# Minibinder mutations against a gammaproteobacterial ASCH domain-containing protein

A tryptophan marks the binding site on the target, an ASCH domain-containing protein from Gammaproteobacteria, with methionine, tyrosine and aspartate side chains nearby. A 64-residue minibinder meets this surface with two helices. All structures and binding effects described here are predictions, not measurements.

Target sequence: MKTIPMIFNQQMVKALMDGRKTVTRRPLKNQPVKNGAFWDFKWGAVSSFDYLPIVAGHATANAAPFKVGDLIWVRETFCFGRLDEADAEHPADRTLFIDQGCGNEYCIQKEWAVYKGVEELDEVKWKPSIHMPRKSSRLTLRVTDFRCERVQAITDEQASNEGVYPARPSSLLMPYYISFMDLWDELYGNWCKNPWVWVIEFEVIKKNVDEVAK

Starting binder: MSKAIEANLYLVMKKIKKKKITLKQMEKAKEHMIENMEEDGDDSFKELDRKYQELLELYKEVNQ

Each trial mutates the incumbent, the best binder so far, and is judged against it.

Trial 1. K3P/N8P changes helix 1, where K3 rests on target L173 and M174 and N8 hydrogen-bonds to target Q152. Following these mutations, the complex shows greatly impaired predicted binding. No reliable pose emerges, probably because proline disrupts helical backbone hydrogen bonding.

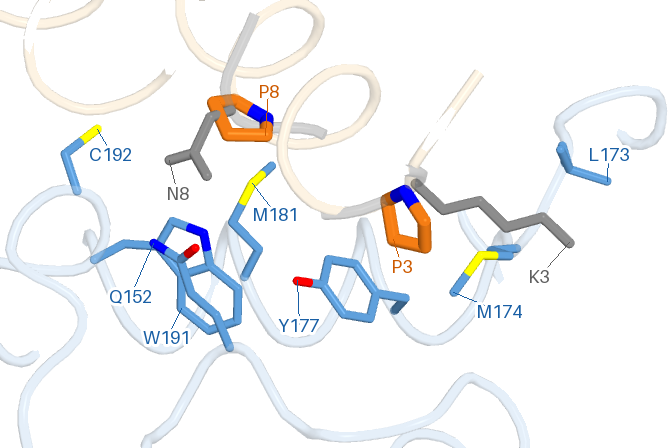
K3P/N8P near target Q152, L173 and M174, with old side chains gray, new ones orange and target residues blue. Here and below, any dashes link polar atoms that lie close in one sampled model; a bond that most other predictions lack is treated as absent in the text.

Trial 2. N8Y/Y10S replaces the binder's hydrogen-bond partner for target Q152 and the ring lying against target I178. On this binder, the pair is predicted to bind far more loosely. Its placement is uncertain; crowding at position 8 or lost packing at 10 could be responsible.

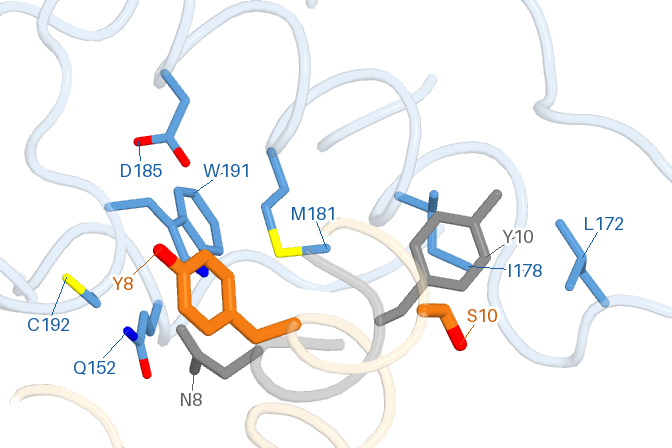
N8Y/Y10S with target Q152, I178 and W191.

Trial 3. N36Y alters a helix 2 residue that hydrogen-bonds to target R150. The variant is dropped, with far worse computed binding. It has no dependable pose, and the ring may not fit where the small amide does.

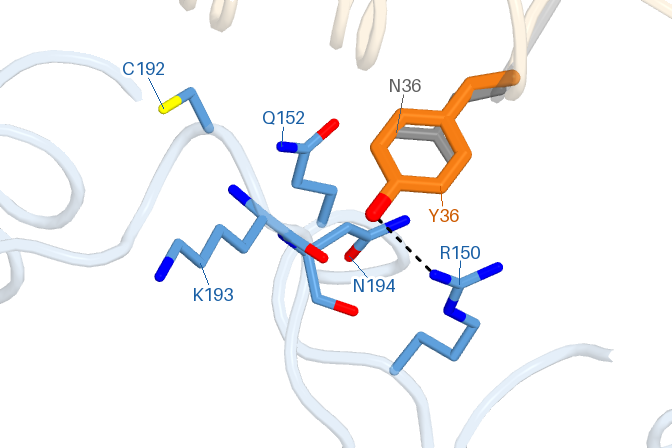
N36Y beside target R150, C192 and N194.

Trial 4. K3P alone removes the lysine touching target L173 and M174. Were the binder to take it on, the expected result would be a loss of binding. The pose is again unresolved, but the setback is smaller than in trial 1, suggesting that N8P adds harm there.

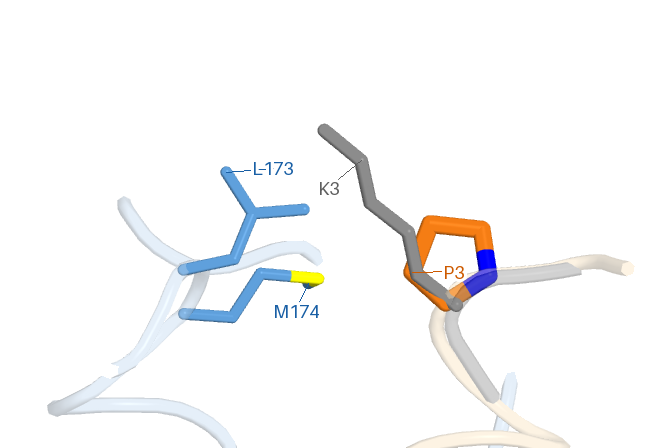
K3P next to target L173 and M174.

Trial 5. A4E/H32D introduces two acids: A4 in helix 1 grazes target Q152 and Y177, while H32 in helix 2 lies against target C192 and K193. Following the pair, predicted binding improves, and this becomes the incumbent. Both positions keep their partners, while binder N8 gains packing against target C192 and binder N36 a hydrogen bond to that cysteine's backbone. D32 may complement the positive charge of target K193, though neither mutation is tested alone.

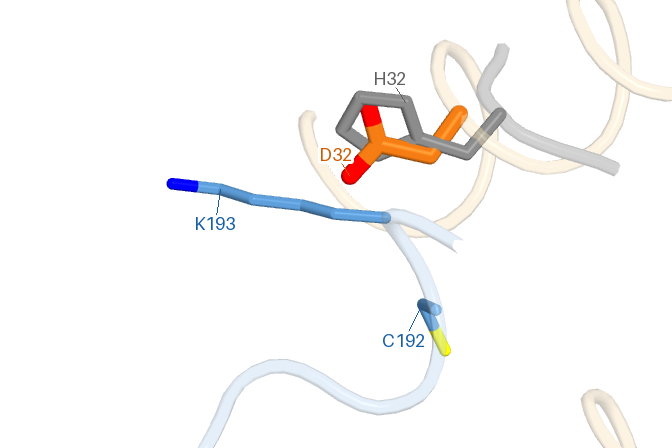
H32D with target C192 and K193.

Trial 6. A7Y enlarges the helix 1 alanine that sits against target Y177. With this mutation, the binder is modelled as holding the target far more loosely. No clear pose forms, perhaps because there is room for little beyond a methyl group.

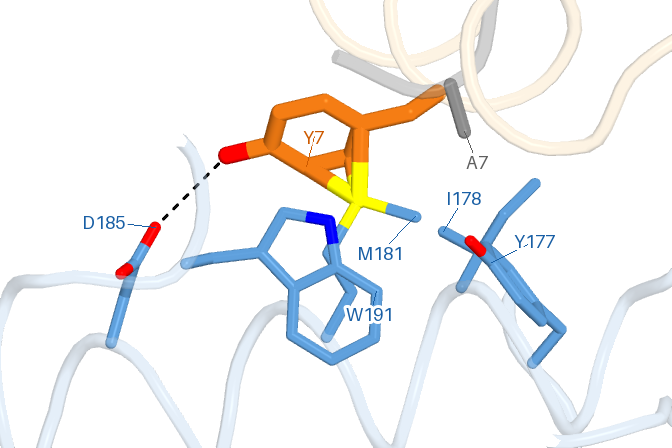
A7Y among target Y177, I178 and M181.

Trial 7. N36Y returns, now replacing an asparagine bonded to both target R150 and the target C192 backbone. The variant is discarded, as predicted binding is much worse. It cannot be placed reliably, so tyrosine seems to suit this background no better.

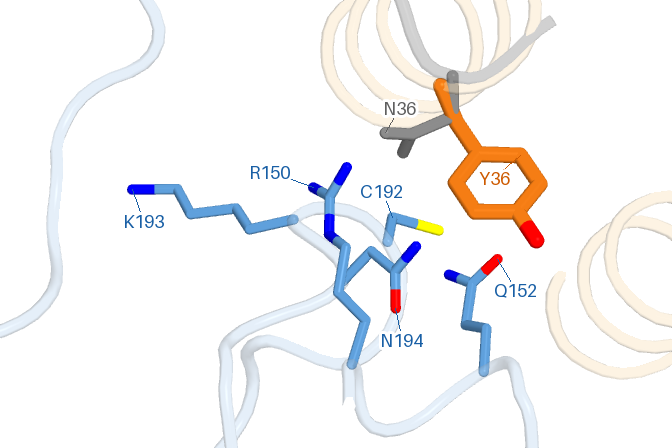
N36Y with target R150, C192 and K193.

Trial 8. N36H puts a smaller ring in place of the amide making those same two bonds. Were the binder to adopt it, the prediction would be a large loss of binding. The pose is uncertain; histidine can hydrogen-bond, but probably not with the geometry needed here.

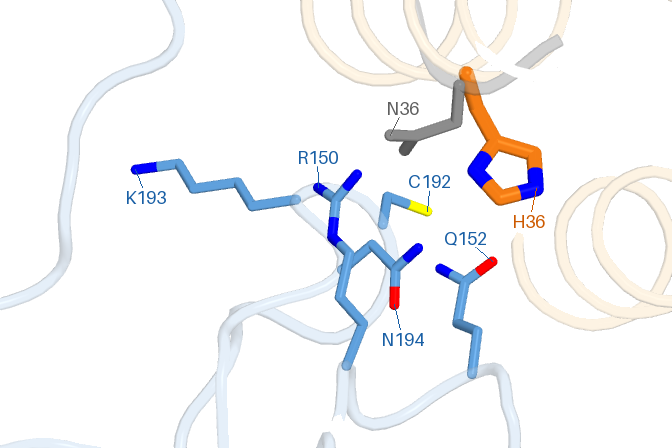
N36H laid onto the earlier design's pose, near target R150 and C192.

Trial 9. K3L/N36Y changes the lysine against target L173 and M174 and the asparagine bonded to target R150 and C192. Following both, computed binding is severely impaired, with no trustworthy pose. N36Y could explain this by itself, so little is learned about K3L.

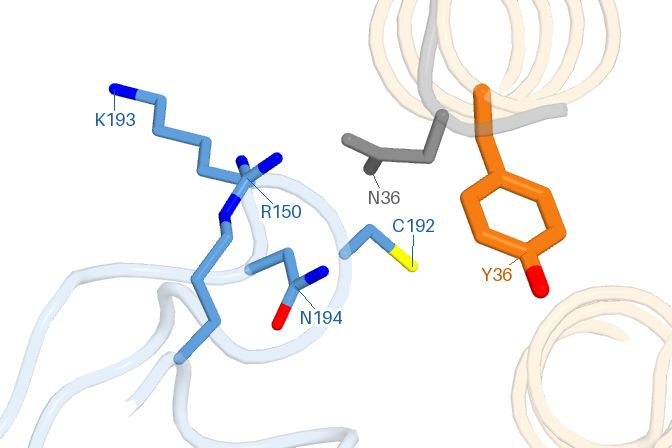
N36Y overlaid on the earlier design's pose, with target R150, C192 and N194.

Trial 10. N8T changes the helix 1 residue that hydrogen-bonds to target Q152 and touches target C192. This binder is predicted to bind more tightly and becomes the incumbent. T8 hydrogen-bonds to target W191 instead, while target R150 trades its hydrogen bond with binder N36 for a salt bridge with binder E39. Threonine's short reach may suit the tryptophan and let helix 2 settle differently.

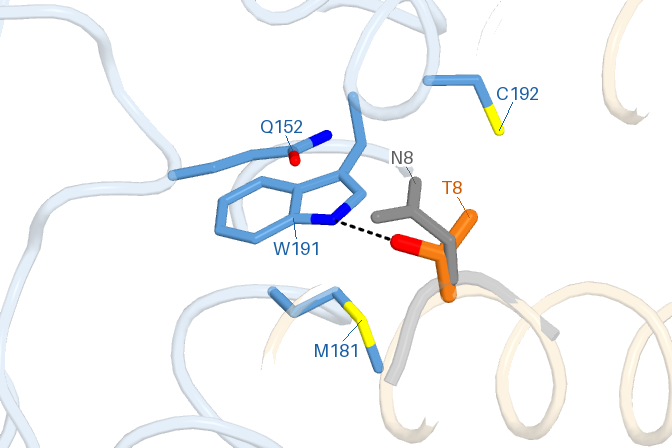
N8T among target Q152, W191 and C192.

Trial 11. T8M/D32Q replaces the hydroxyl bonded to target W191 and the acid against target C192 and K193. The variant is dropped for far worse modelled binding. No convincing pose remains; the missing hydroxyl, lost charge or added length could each contribute.

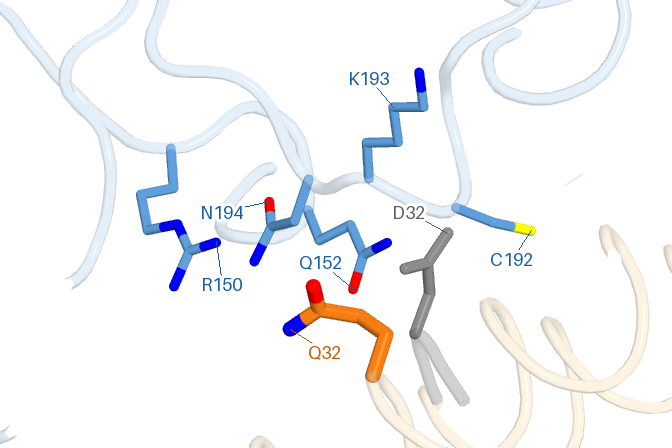
D32Q near target C192, K193 and N194.

Trial 12. E4A/K14R restores alanine where E4 now leans on target Q152, and swaps the helix 1 lysine salt-bridged to target D182. Taking on both yields an improvement in predicted binding, and they are carried forward. A4 only brushes target Q152 and Y177, R14 keeps the bridge, and binder N36 gains contact with target N194. Arginine's broad charged group may engage the aspartate better, but removing the glutamate could matter too.

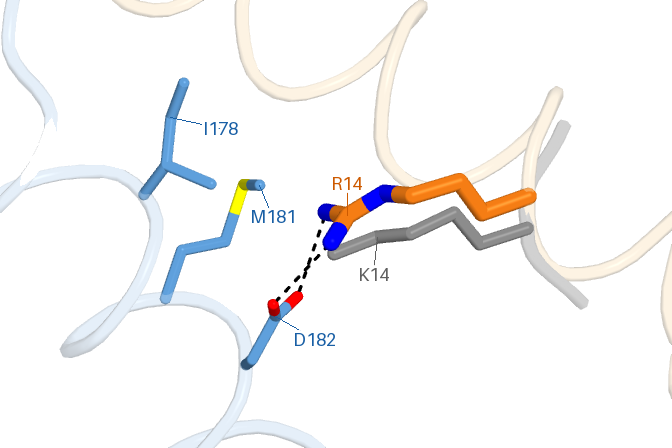
K14R with target I178, M181 and D182.

Trial 13. A4L/A29K enlarges A4, which skims target Q152 and Y177, and helix 2's A29, which contacts target C192. Following these mutations, the complex shows sharply impaired computed binding. The binder finds no definite position, possibly because either larger side chain holds its helix off the surface.

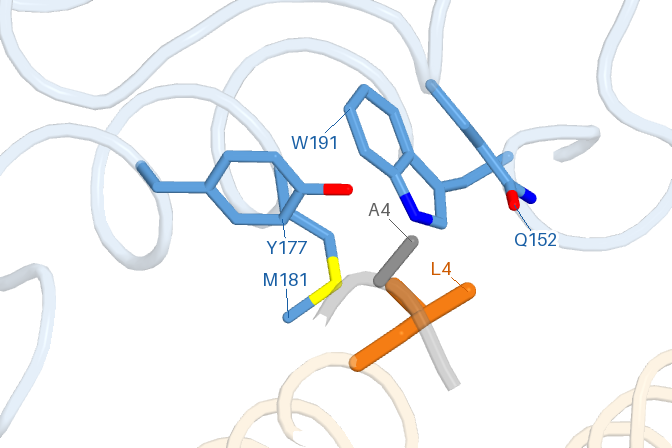
A4L beside target Q152 and Y177.

Trial 14. A7V/Y10M alters A7, against target Y177 and M181, and Y10, against target L172 and I178. With this pair, much looser binding is expected. The pose is unreliable; branched valine may crowd the interface or weaken the helix, and methionine lacks tyrosine's flat packing face.

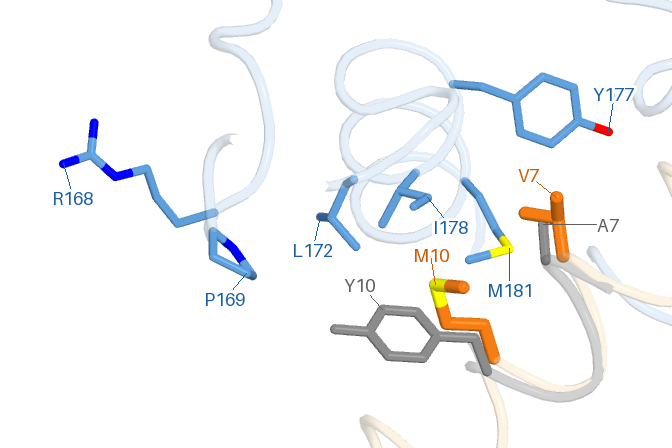
A7V/Y10M with target L172, Y177, I178 and M181.

Trial 15. A7G/K15M removes the methyl touching target Y177 and M181 and the helix 1 charge paired with target D185. The variant is set aside, with far poorer predicted binding. It lacks a settled pose, which could reflect glycine's flexibility, the missing salt bridge or both.

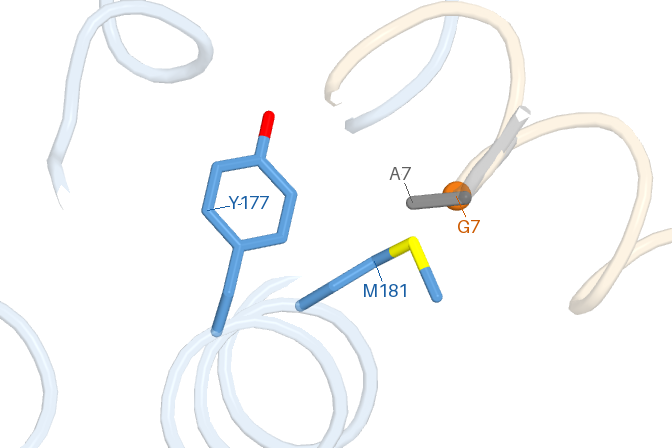
A7G laid onto the earlier design's pose, by target Y177 and M181.

Trial 16. A7L/E35D changes the alanine against target Y177 and M181 and a helix 2 glutamate that just reaches target K34. Were the binder to accept both, modelled binding would fall steeply. No credible pose results. Bulk at position 7 is the likelier cause, given A7Y, although E35D is not tested separately.

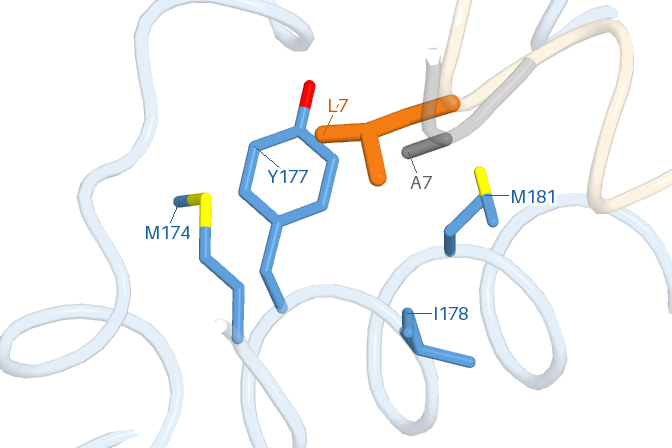
A7L among target M174, Y177 and M181.

Trial 17. A4F/E35R changes two marginal contacts, A4 with target Q152 and Y177, and E35 with target K34. Following the pair, predicted binding is heavily impaired and the pose is undetermined. The ring may be too large, or the arginine may repel target K34.

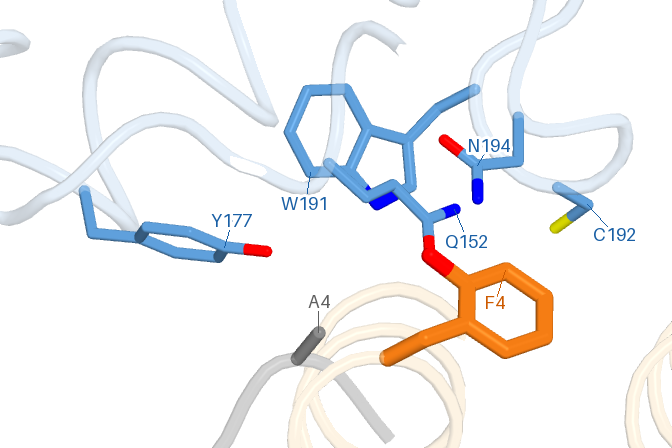
A4F near target Q152, Y177 and W191.

Trial 18. K3I/A4Q replaces K3, resting on target M174, and A4, lightly touching target Q152 and Y177. This binder is computed to bind far more loosely. I3 still meets target M174, Q4 contacts target Q152, and binder T8 gains target C192. Binder N36 leaves target N194 and regains its bond to target R150, whose salt bridge with binder E39 disappears. That exchange may be costly, but the contacts do not clearly explain so large a drop.

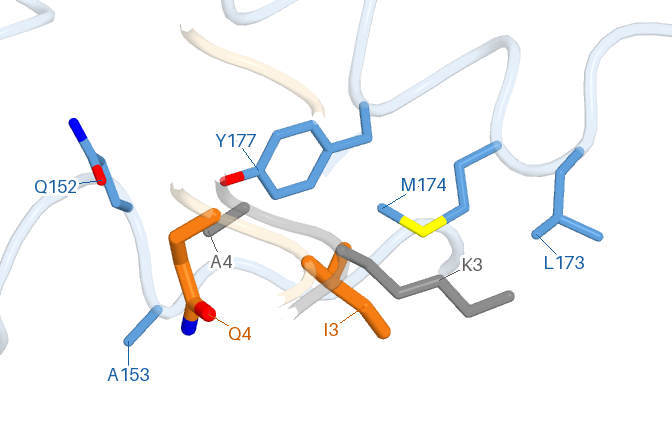
K3I/A4Q with target Q152, M174 and Y177.

The best design carries N8T/K14R/H32D, with position 4 back to alanine. It is predicted to bind far better than the start, through a confidently modelled interface.

Final binder: MSKAIEATLYLVMRKIKKKKITLKQMEKAKEDMIENMEEDGDDSFKELDRKYQELLELYKEVNQ

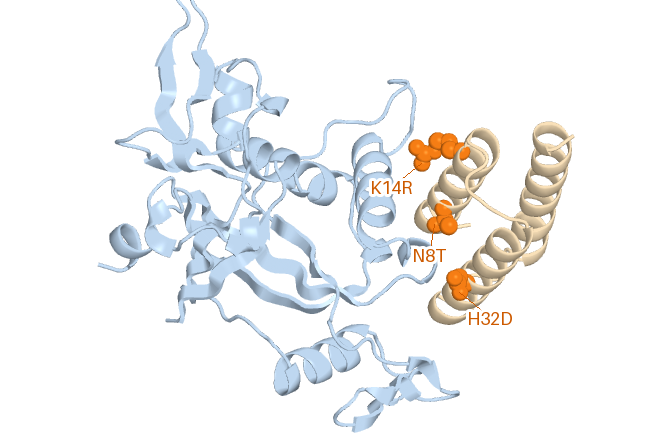
The final complex, with the target pale blue, the binder pale orange and side chains that differ from the start as orange spheres.

On binder helix 1, the predictions favor alanine at 7 against target Y177 and M181, and threonine at 8 to hydrogen-bond with target W191. Larger side chains supply the surrounding packing: binder K3 on target M174, Y10 on target L172 and I178, and the never-mutated L11 on target M181, D185 and W191. Positive charges at 14 and 15 pair with target D182 and D185.

On helix 2, the favored design has A29 against target C192, D32 beside target K193, N36 bonded to the target C192 backbone, and E39 paired with target R150. The predictions argue against proline early in helix 1, rings at 36 and bulk at 7. Large side chains at 8, and leucine, phenylalanine or glutamine at 4, also look unfavorable, though that evidence comes only from paired mutations.